# Designing a minibinder for a phage head closure protein

Our target is the phage head closure protein from Sphingomonas.

Target sequence: MPLRPGDLRQRVTIQEVSETLNAGGGKTKAWNDVATVWAQVTPSSGGEAFAQGVARNTQFYKVLIRYRAGVTPRNRMVWNGQPLNIRTCSDPDGTREALQMMAESGSPEPA

Starting binder: SLEEVFRRLKSEGLDVESDDNDRLYVRINISEDNVSEIKVSFKDGNFTVSVRLGDNSPDPSRYFKSSDPDEVVEAVRRFVRELRQ

In silico complex, binder last:
């Protein structure tokens, strides 16, 4: 899927997790910036729950960037200061031109 | 190498993104509504530089090919100047 430069008008920062042992012998997670890239960020209604007003703070986004290797659901993004947890990554037409992600805001990270 | 070109262009303050070592994209915001892009590809020992004006198809008349990373960096600089005029 060809990307036009004018379609990518948002800045997102891709992060990766690192784990280190702390002085107490436990593990500490840290998010390190991998790259800041131009993106298309589009709200999506997929995956929201509406039961009894639950989870109104959770929003899904479709995020489209130039293709890059190494991005998986173990990464996350930051957009406008807001963490977005990556749920899926795909190359929509297999041509290595774009990377399409579905990401979720407002959800807790799994332990 | 493409990594050398990437590093040099980024050090000049250009807005450069790279993919899986095959391509670089230099974004030029000409105005609020006009974004152009310079693409640098590397294949078989040669760099190819092409230019896309706004959302148009790539402009075949704005093209440069060289095996020399110095020449590639200079070509990108020239296209940036031309696009900003």
């Amino acid at each position: 899927m060809p990307l036009r430069p004018g379609d990518l008008r948002q800045r997102v920062t891709i992060q990766e997790v690192s784990e280190t042992l702390n002085a107490g012998g436990g593990k500490t997670k840290a998010w390190n910036d991998v790259a800041t890239v131009w993106a298309q960020v589009t709200p999506s209604s997929g995956g929201e729950a509406f039961a009894q007003g639950v989870a109104r703070n959770t929003q899904f986004y479709k995020v489209l960037i130039r293709y890059r290797a190494g991005v998986t659901p173990r990464n996350r993004m930051v957009w406008n200061g807001q963490p977005l947890n990556i749920r899926t990554c795909s190359d929509p037409d297999g041509t290595r031109e774009a990377l399409q992600m579905m990401a979720e805001s407002g959800s807790p990270e799994p332990a | 190498s493409l990594e050398e070109v990437f590093r040099r262009l980024k050090s000049e303050g250009l807005d450069v993104e790279s993919d899986d070592n095959d391509r670089l994209y230099v974004r030029i915001n000409i105005s609020e509504d006009n974004v152009s892009e310079i693409k640098v590809s590397f294949k078989d020992g040669n760099f190819t530089v092409s230019v896309r004006l706004g959302d148009n198809s790539p402009d075949p008349s704005r093209y440069f090919k060289s095996s020399d990373p110095d020449e590639v960096v200079e070509a990108v600089r020239r296209f940036v100047r031309e696009l900003r005029q």

Every structure and binding effect here, however believable, is computed rather than measured.

## p.Asp15Ser + p.Asp20Lys

We begin with two binder aspartates. Asp15 hydrogen-bonds to target Trp38, while Asp20 rests against target Ala69 and forms a salt bridge with target Arg96. The model suggests that p.Asp15Ser + p.Asp20Lys leaves affinity far lower than before. No reliable complex emerges. Lysine may be unwelcome near an arginine, but either substitution could be responsible. The starting design remains the running best.

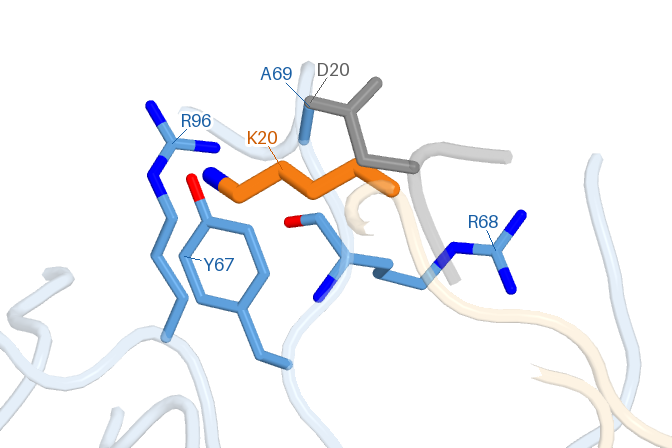
Here p.Asp20Lys is overlaid on the earlier pose, old side chain gray and new orange, with target Ala69, Arg96 and neighbours in blue. Each close-up shows one of several predicted models, with close polar atoms joined by dashes; the text goes by what most predictions agree on, which may be fewer bonds.

## p.Val35Tyr + p.Arg52Tyr

Binder Val35 lies against target Pro5, and binder Arg52 sits near the like charge of target Arg4. For p.Val35Tyr + p.Arg52Tyr, relative to the running best, predicted binding deteriorates sharply. The binder cannot be placed with confidence, perhaps because the bulky rings don't fit, and we keep neither.

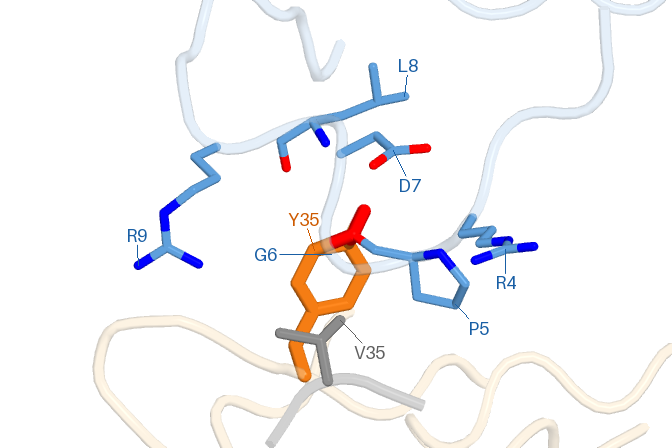
We see p.Val35Tyr beside target residues Arg4 through Arg9.

## p.Ser18Phe + p.Tyr25Leu

Binder Ser18 grazes target Arg68, and binder Tyr25 leans on target Arg66. What p.Ser18Phe + p.Tyr25Leu does, basically, is greatly reduce predicted binding. There is no dependable structure to inspect. Aromatic rings pair well with arginine's flat, charged end, so losing the tyrosine is one plausible cause. We stay with the starting design.

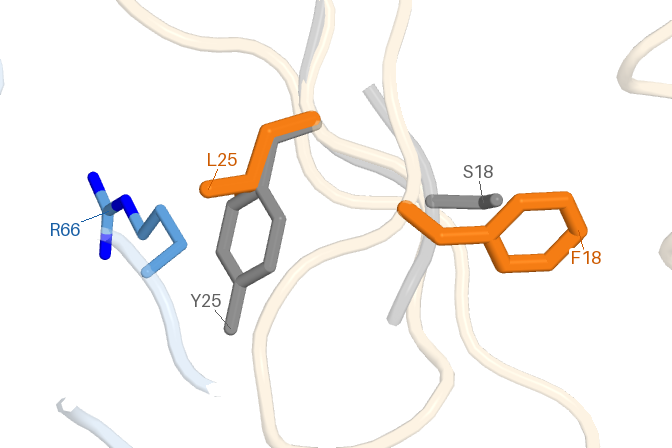
Laid onto the earlier pose, p.Ser18Phe + p.Tyr25Leu appears with target Arg66.

## p.Glu17Phe + p.Arg52Tyr

Binder Glu17 forms a salt bridge with the target's Arg11, touches its Val37 and hydrogen-bonds to its Trp38 backbone. Binder Arg52, remember, is near target Arg4. With p.Glu17Phe + p.Arg52Tyr in place, the binder is predicted to bind much more loosely. Its position becomes uncertain. Phenylalanine cannot replace glutamate's polar contacts, although Tyr52 is again a suspect. We drop both.

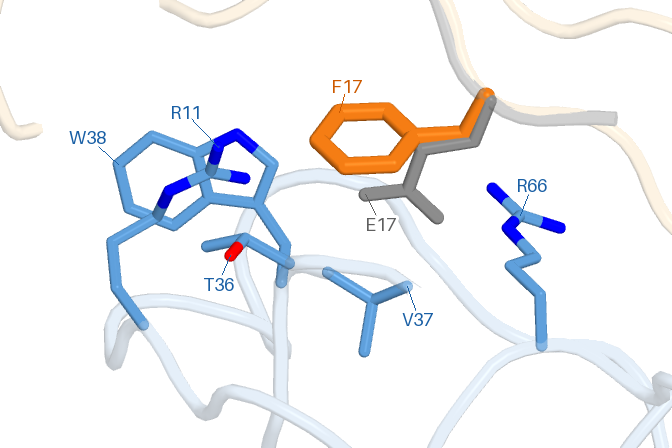
On the earlier pose, p.Glu17Phe is shown near target Arg11, Val37 and Trp38.

## p.Ser11Glu + p.Val73Ile

Now to the binder's helices, where neither Ser11 nor Val73 touches the target consistently. If p.Ser11Glu + p.Val73Ile is made, the binder is expected to bind about equally well. The new residues make no lasting contact either, which probably explains it. Elsewhere, binder Asp20 switches its salt bridge from target Arg96 to Arg68, and binder Ser18 gains a backbone hydrogen bond to that same Arg68. The running best stands.

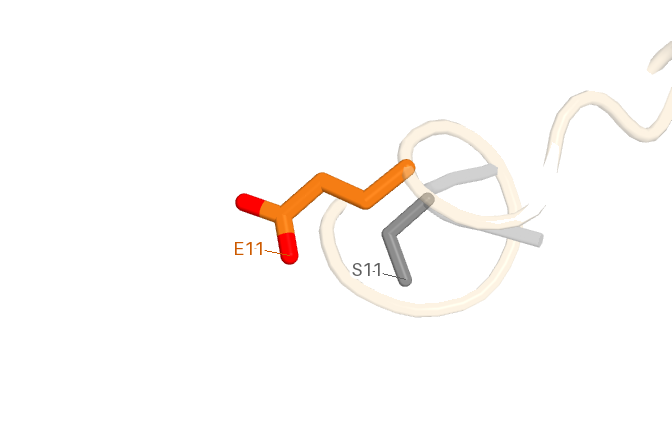
This is p.Ser11Glu, with no target residue near enough to draw.

## p.Asp20Glu + p.Tyr25Gln

Recall that binder Asp20 meets target Ala69 and Arg96, and binder Tyr25 meets target Arg66. If p.Asp20Glu + p.Tyr25Gln goes ahead, the running best is predicted to remain by far the better binder. The variant has no trustworthy placement. Since the negative charge survives, suspicion falls again on the missing ring, though glutamate's extra length could matter too.

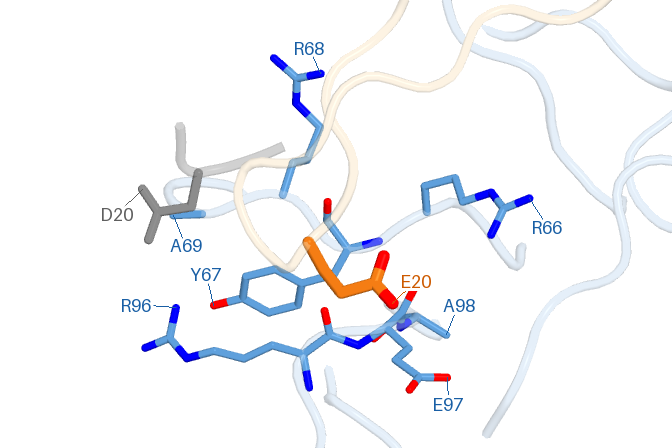
Superimposed on the earlier pose, p.Asp20Glu appears with target Arg66, Arg68, Ala69 and Arg96.

## p.Glu17Asp + p.Glu37Ala

Both of these binder glutamates sit on strands and form salt bridges, Glu17 with target Arg11 and Glu37 with target Arg66. Glu37 also touches target Pro5. The model suggests that p.Glu17Asp + p.Glu37Ala leaves affinity much lower than before. No convincing complex remains. Shortening one acid and removing the other probably deprives target arginines of partners, so both glutamates stay.

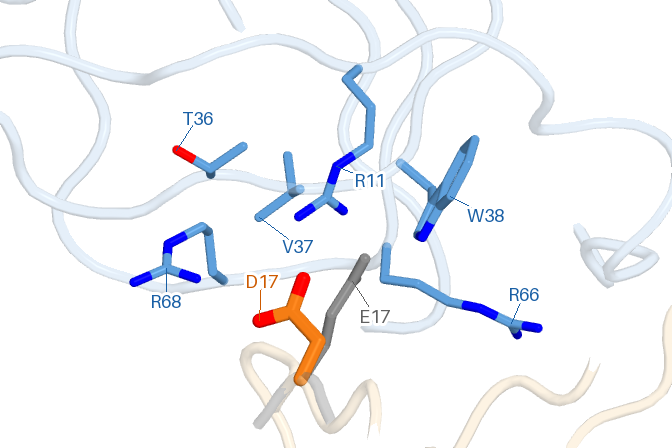
The earlier pose frames p.Glu17Asp with target Arg11, Trp38, Arg66 and Arg68.

## p.Asp19Asn + p.Gly54Pro

In the binder's loops, Asp19 only brushes target Tyr67, as Gly54 does target Pro5. For p.Asp19Asn + p.Gly54Pro, relative to the running best, computed binding improves, and we carry both forward.

The binder shifts. Its Asn19 settles against target Arg68, while its Pro54 lightly touches target Arg4 and Pro5. Binder Ser18 gains a backbone hydrogen bond to target Arg68, and binder Val35 and Glu37 nestle against target Gly6 and Arg66, respectively. Binder Asp20 loses its bridge to target Arg96, and binder Glu32 and Asp55 also lose contacts. Proline may stiffen its loop helpfully, but we cannot credit either substitution alone.

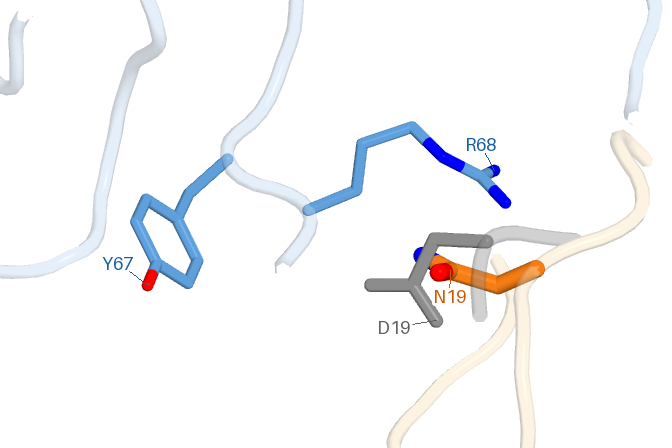
With the old binder laid onto the new pose, p.Asp19Asn appears beside target Tyr67 and Arg68.

## p.Arg23Met + p.Val35Leu

Binder Arg23 hydrogen-bonds to the backbone of target Arg96, despite their like charges. Binder Val35 touches target Pro5 and Gly6. What p.Arg23Met + p.Val35Leu does is cut modelled binding severely. The complex is too uncertain to read. Methionine cannot donate that hydrogen bond, which may outweigh any relief from repulsion. We set this pair aside.

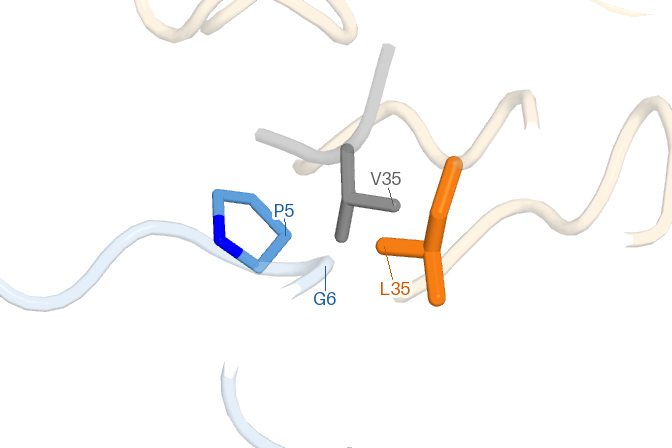
Here p.Val35Leu appears with target Pro5 and Gly6.

## p.Arg23Glu + p.Asn56Arg

Binder Arg23, bonded to the target backbone, now changes alongside the loop residue Asn56, which touches target Leu3 and Arg4 and hydrogen-bonds to target Arg66. Once p.Arg23Glu + p.Asn56Arg is introduced, the binder is expected to hold the target far more loosely. No clear arrangement results. Glutamate presumably forfeits the backbone bond, and the new arginine may be repelled by the target's own. Neither is kept.

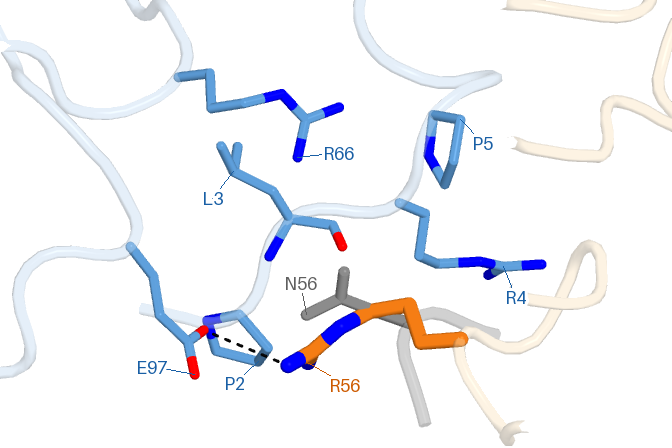
We see p.Asn56Arg near target Leu3, Arg4, Arg66 and Glu97.

## p.Pro54Gln + p.Asn56Tyr

In that same binder loop, Pro54 skims target Arg4 and Pro5, and Asn56 bonds to target Arg66. If p.Pro54Gln + p.Asn56Tyr is made, the binder is predicted to bind much worse. Binder Gln54 grazes target Arg4 and Gly6, while binder Tyr56 lies against target Pro2 and Arg4 without the hydrogen bond. That loss, or a looser loop, may outweigh the salt bridges gained elsewhere. We keep the previous loop.

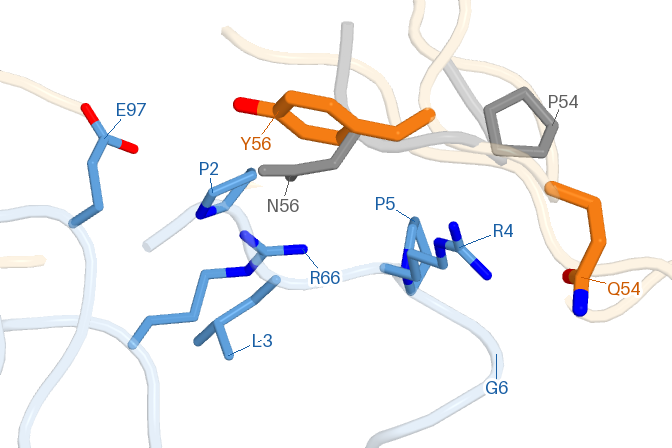
This view shows p.Pro54Gln + p.Asn56Tyr with target Pro2 through Gly6, Arg66 and Glu97.

## p.Ser18Ile + p.Arg23Val

Binder Ser18 bonds through its backbone to target Arg68, and binder Arg23 bonds to the backbone of target Arg96. If p.Ser18Ile + p.Arg23Val goes ahead, the running best stays far ahead in predicted binding. We get no credible complex. Branched, greasy side chains may suit this polar patch poorly.

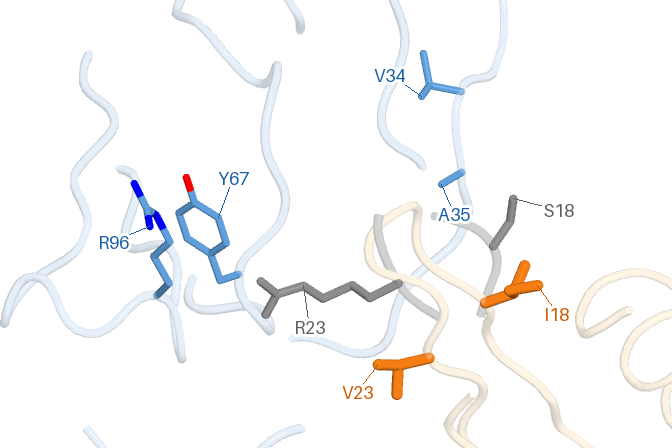
Target Val34, Ala35, Tyr67 and Arg96 accompany p.Ser18Ile + p.Arg23Val.

## p.Ser18Thr + p.Arg23Tyr

The same binder residues, partners of target Arg68 and Arg96, now become threonine and tyrosine. The model suggests that p.Ser18Thr + p.Arg23Tyr leaves affinity far lower than before. The placement is again unreliable, and we keep neither. Threonine is a mild change, and every replacement of binder Arg23 has accompanied a large drop. That implicates the arginine, although it never changes alone.

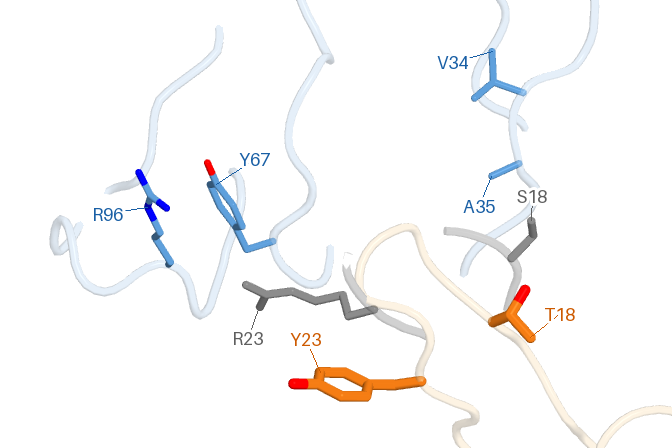
Here p.Ser18Thr + p.Arg23Tyr is drawn with target Val34, Ala35, Tyr67 and Arg96.

## p.Asn21Tyr + p.Arg52Leu

Binder Asn21, in a loop, has no regular partner, and binder Arg52, on a strand, now only brushes target Pro5, Arg66 and Glu97. For p.Asn21Tyr + p.Arg52Leu, predicted binding improves on the running best, so both carry forward.

Binder Tyr21 lies against target Arg96 and hydrogen-bonds to it, while binder Leu52 just reaches target Arg66. Binder Asp20, Arg23 and Asp33 gain salt bridges with target Arg68, Glu97 and Arg9, respectively, though binder Glu37 and Asn56 lose some packing. The gain could come from the new ring, from less positive charge near target arginines, or both.

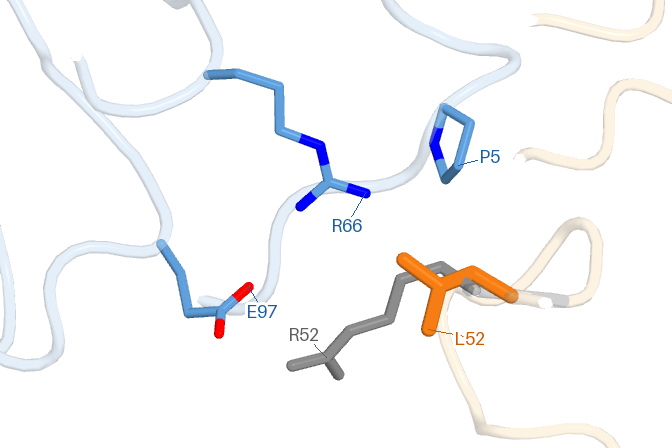
We see p.Arg52Leu with target Pro5, Arg66 and Glu97.

## p.Asp33Asn + p.Asn56Gly

Binder Asp33 has that bridge to target Arg9, and binder Asn56 touches target Leu3 and Pro5 while bonding to target Arg66. What p.Asp33Asn + p.Asn56Gly does, basically, is reduce predicted binding. Binder Asn33 manages only a hydrogen bond to target Arg9, and Gly56 makes faint contact with target Pro2 through Pro5. Losing the charge pair or the asparagine's grip could explain it. The running best is unchanged.

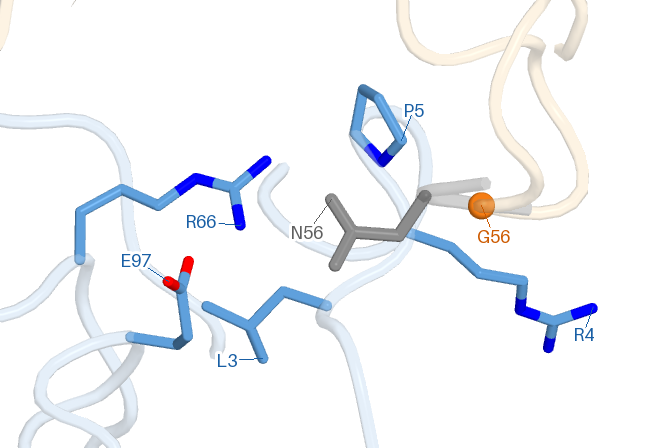
This is p.Asn56Gly beside target Leu3, Arg4, Pro5 and Arg66.

## p.Arg27Glu + p.Val35Leu

Binder Arg27 hydrogen-bonds to the backbone of target Pro5 and Leu8 and rests on target Trp38. On the next binder strand, Val35 touches target Pro5 and Gly6. Once p.Arg27Glu + p.Val35Leu is introduced, the binder is predicted to bind more tightly, giving a new running best.

Binder Glu27 still touches target Trp38, without the backbone bonds, and binder Leu35 spans target Pro5 and Trp38. Binder Asp15 and Glu17 gain salt bridges to target Arg11 and Arg68, respectively, and binder Asn19 meets target Arg96. Meanwhile, binder Glu17 and Ser18 lose hydrogen bonds, and binder Asp20 its bridge. Better charge matching and leucine's longer reach may both help. Notice that this same leucine fared badly alongside p.Arg23Met, so its partner substitution matters.

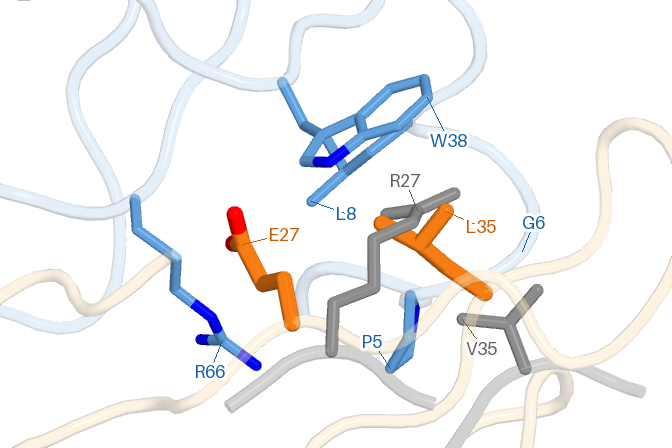
Here p.Arg27Glu + p.Val35Leu appears with target Pro5, Gly6, Leu8 and Trp38.

## p.Leu35Ile + p.Pro54Ser

Binder Leu35 lies across target Pro5 and Trp38, and binder Pro54 now shares a backbone-to-backbone hydrogen bond with target Gly6. If p.Leu35Ile + p.Pro54Ser is made, the binder is expected to bind far worse. Binder Ser54 keeps the bond, but Ile35 trades target Trp38 for Arg9. Binder Glu17 loses its bridge to target Arg68, and binder Asn19 leaves target Arg96, although some earlier hydrogen bonds return. Side-chain shape or loop stiffness probably matters here, and we retain leucine and proline.

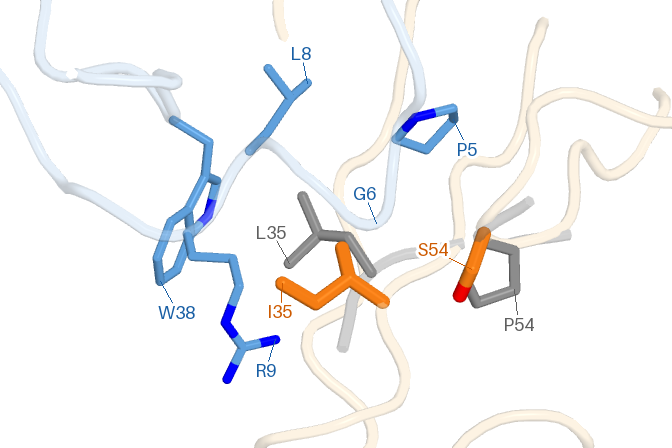
Target Pro5, Gly6, Arg9 and Trp38 are shown with p.Leu35Ile + p.Pro54Ser.

## p.Asn19Arg + p.Asp33Arg

Binder Asn19 sits against target Tyr67 and Arg96, while binder Asp33 now only skims target Gly6 and Arg9. If p.Asn19Arg + p.Asp33Arg goes ahead, the running best is predicted to remain much the stronger binder. The variant finds no well-defined position, plausibly because the added positive charges face target arginines.

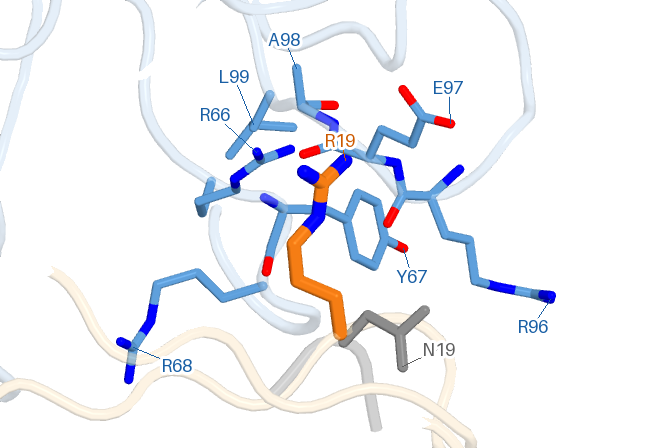
Overlaid on the earlier pose, p.Asn19Arg appears near target Tyr67, Arg68 and Arg96.

## What this target wants from a binder

The overall best carries p.Asp19Asn + p.Asn21Tyr + p.Arg27Glu + p.Val35Leu + p.Arg52Leu + p.Gly54Pro. It is predicted to bind far better than the start, through a confidently modelled interface.

Final binder: SLEEVFRRLKSEGLDVESNDYDRLYVEINISEDNLSEIKVSFKDGNFTVSVLLPDNSPDPSRYFKSSDPDEVVEAVRRFVRELRQ

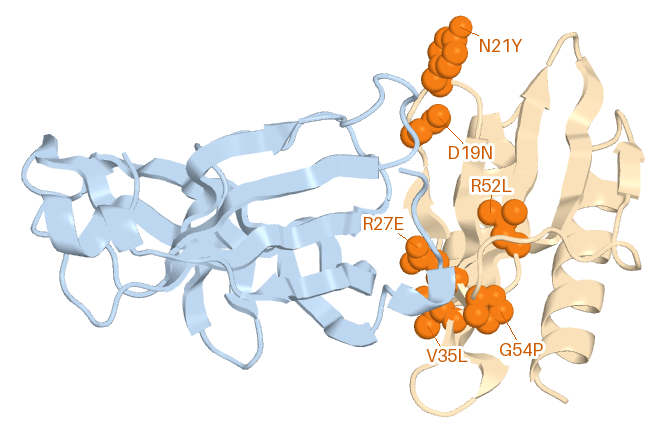
The whole final complex shows the target in pale blue, the binder in pale orange and the changed side chains as orange spheres.

Because the substitutions come in pairs, our lessons about single positions are inferences. The predictions favor acids facing the target's arginines: binder Asp15, Glu17 and Glu37 pair with target Arg11, Arg68 and Arg66, respectively. They also favor aromatic rings, with binder Tyr21 against target Arg96 and Tyr25 against target Arg66. The positive charge to preserve is binder Arg23, which ends up bonding to the backbone of target Thr95 and pairing with target Glu97.

Around target Pro5 and Trp38, the predictions favor binder Leu35 together with Glu27. Elsewhere on the binder, they favor an uncharged leucine at 52, a rigid proline at 54, and compact, polar asparagines at 19 and 56. They discourage adding positive charge near the target's arginines, trimming the bridging glutamates, replacing binder Arg23 or Tyr25, and putting bulky tyrosines at binder positions 35, 52 or 56.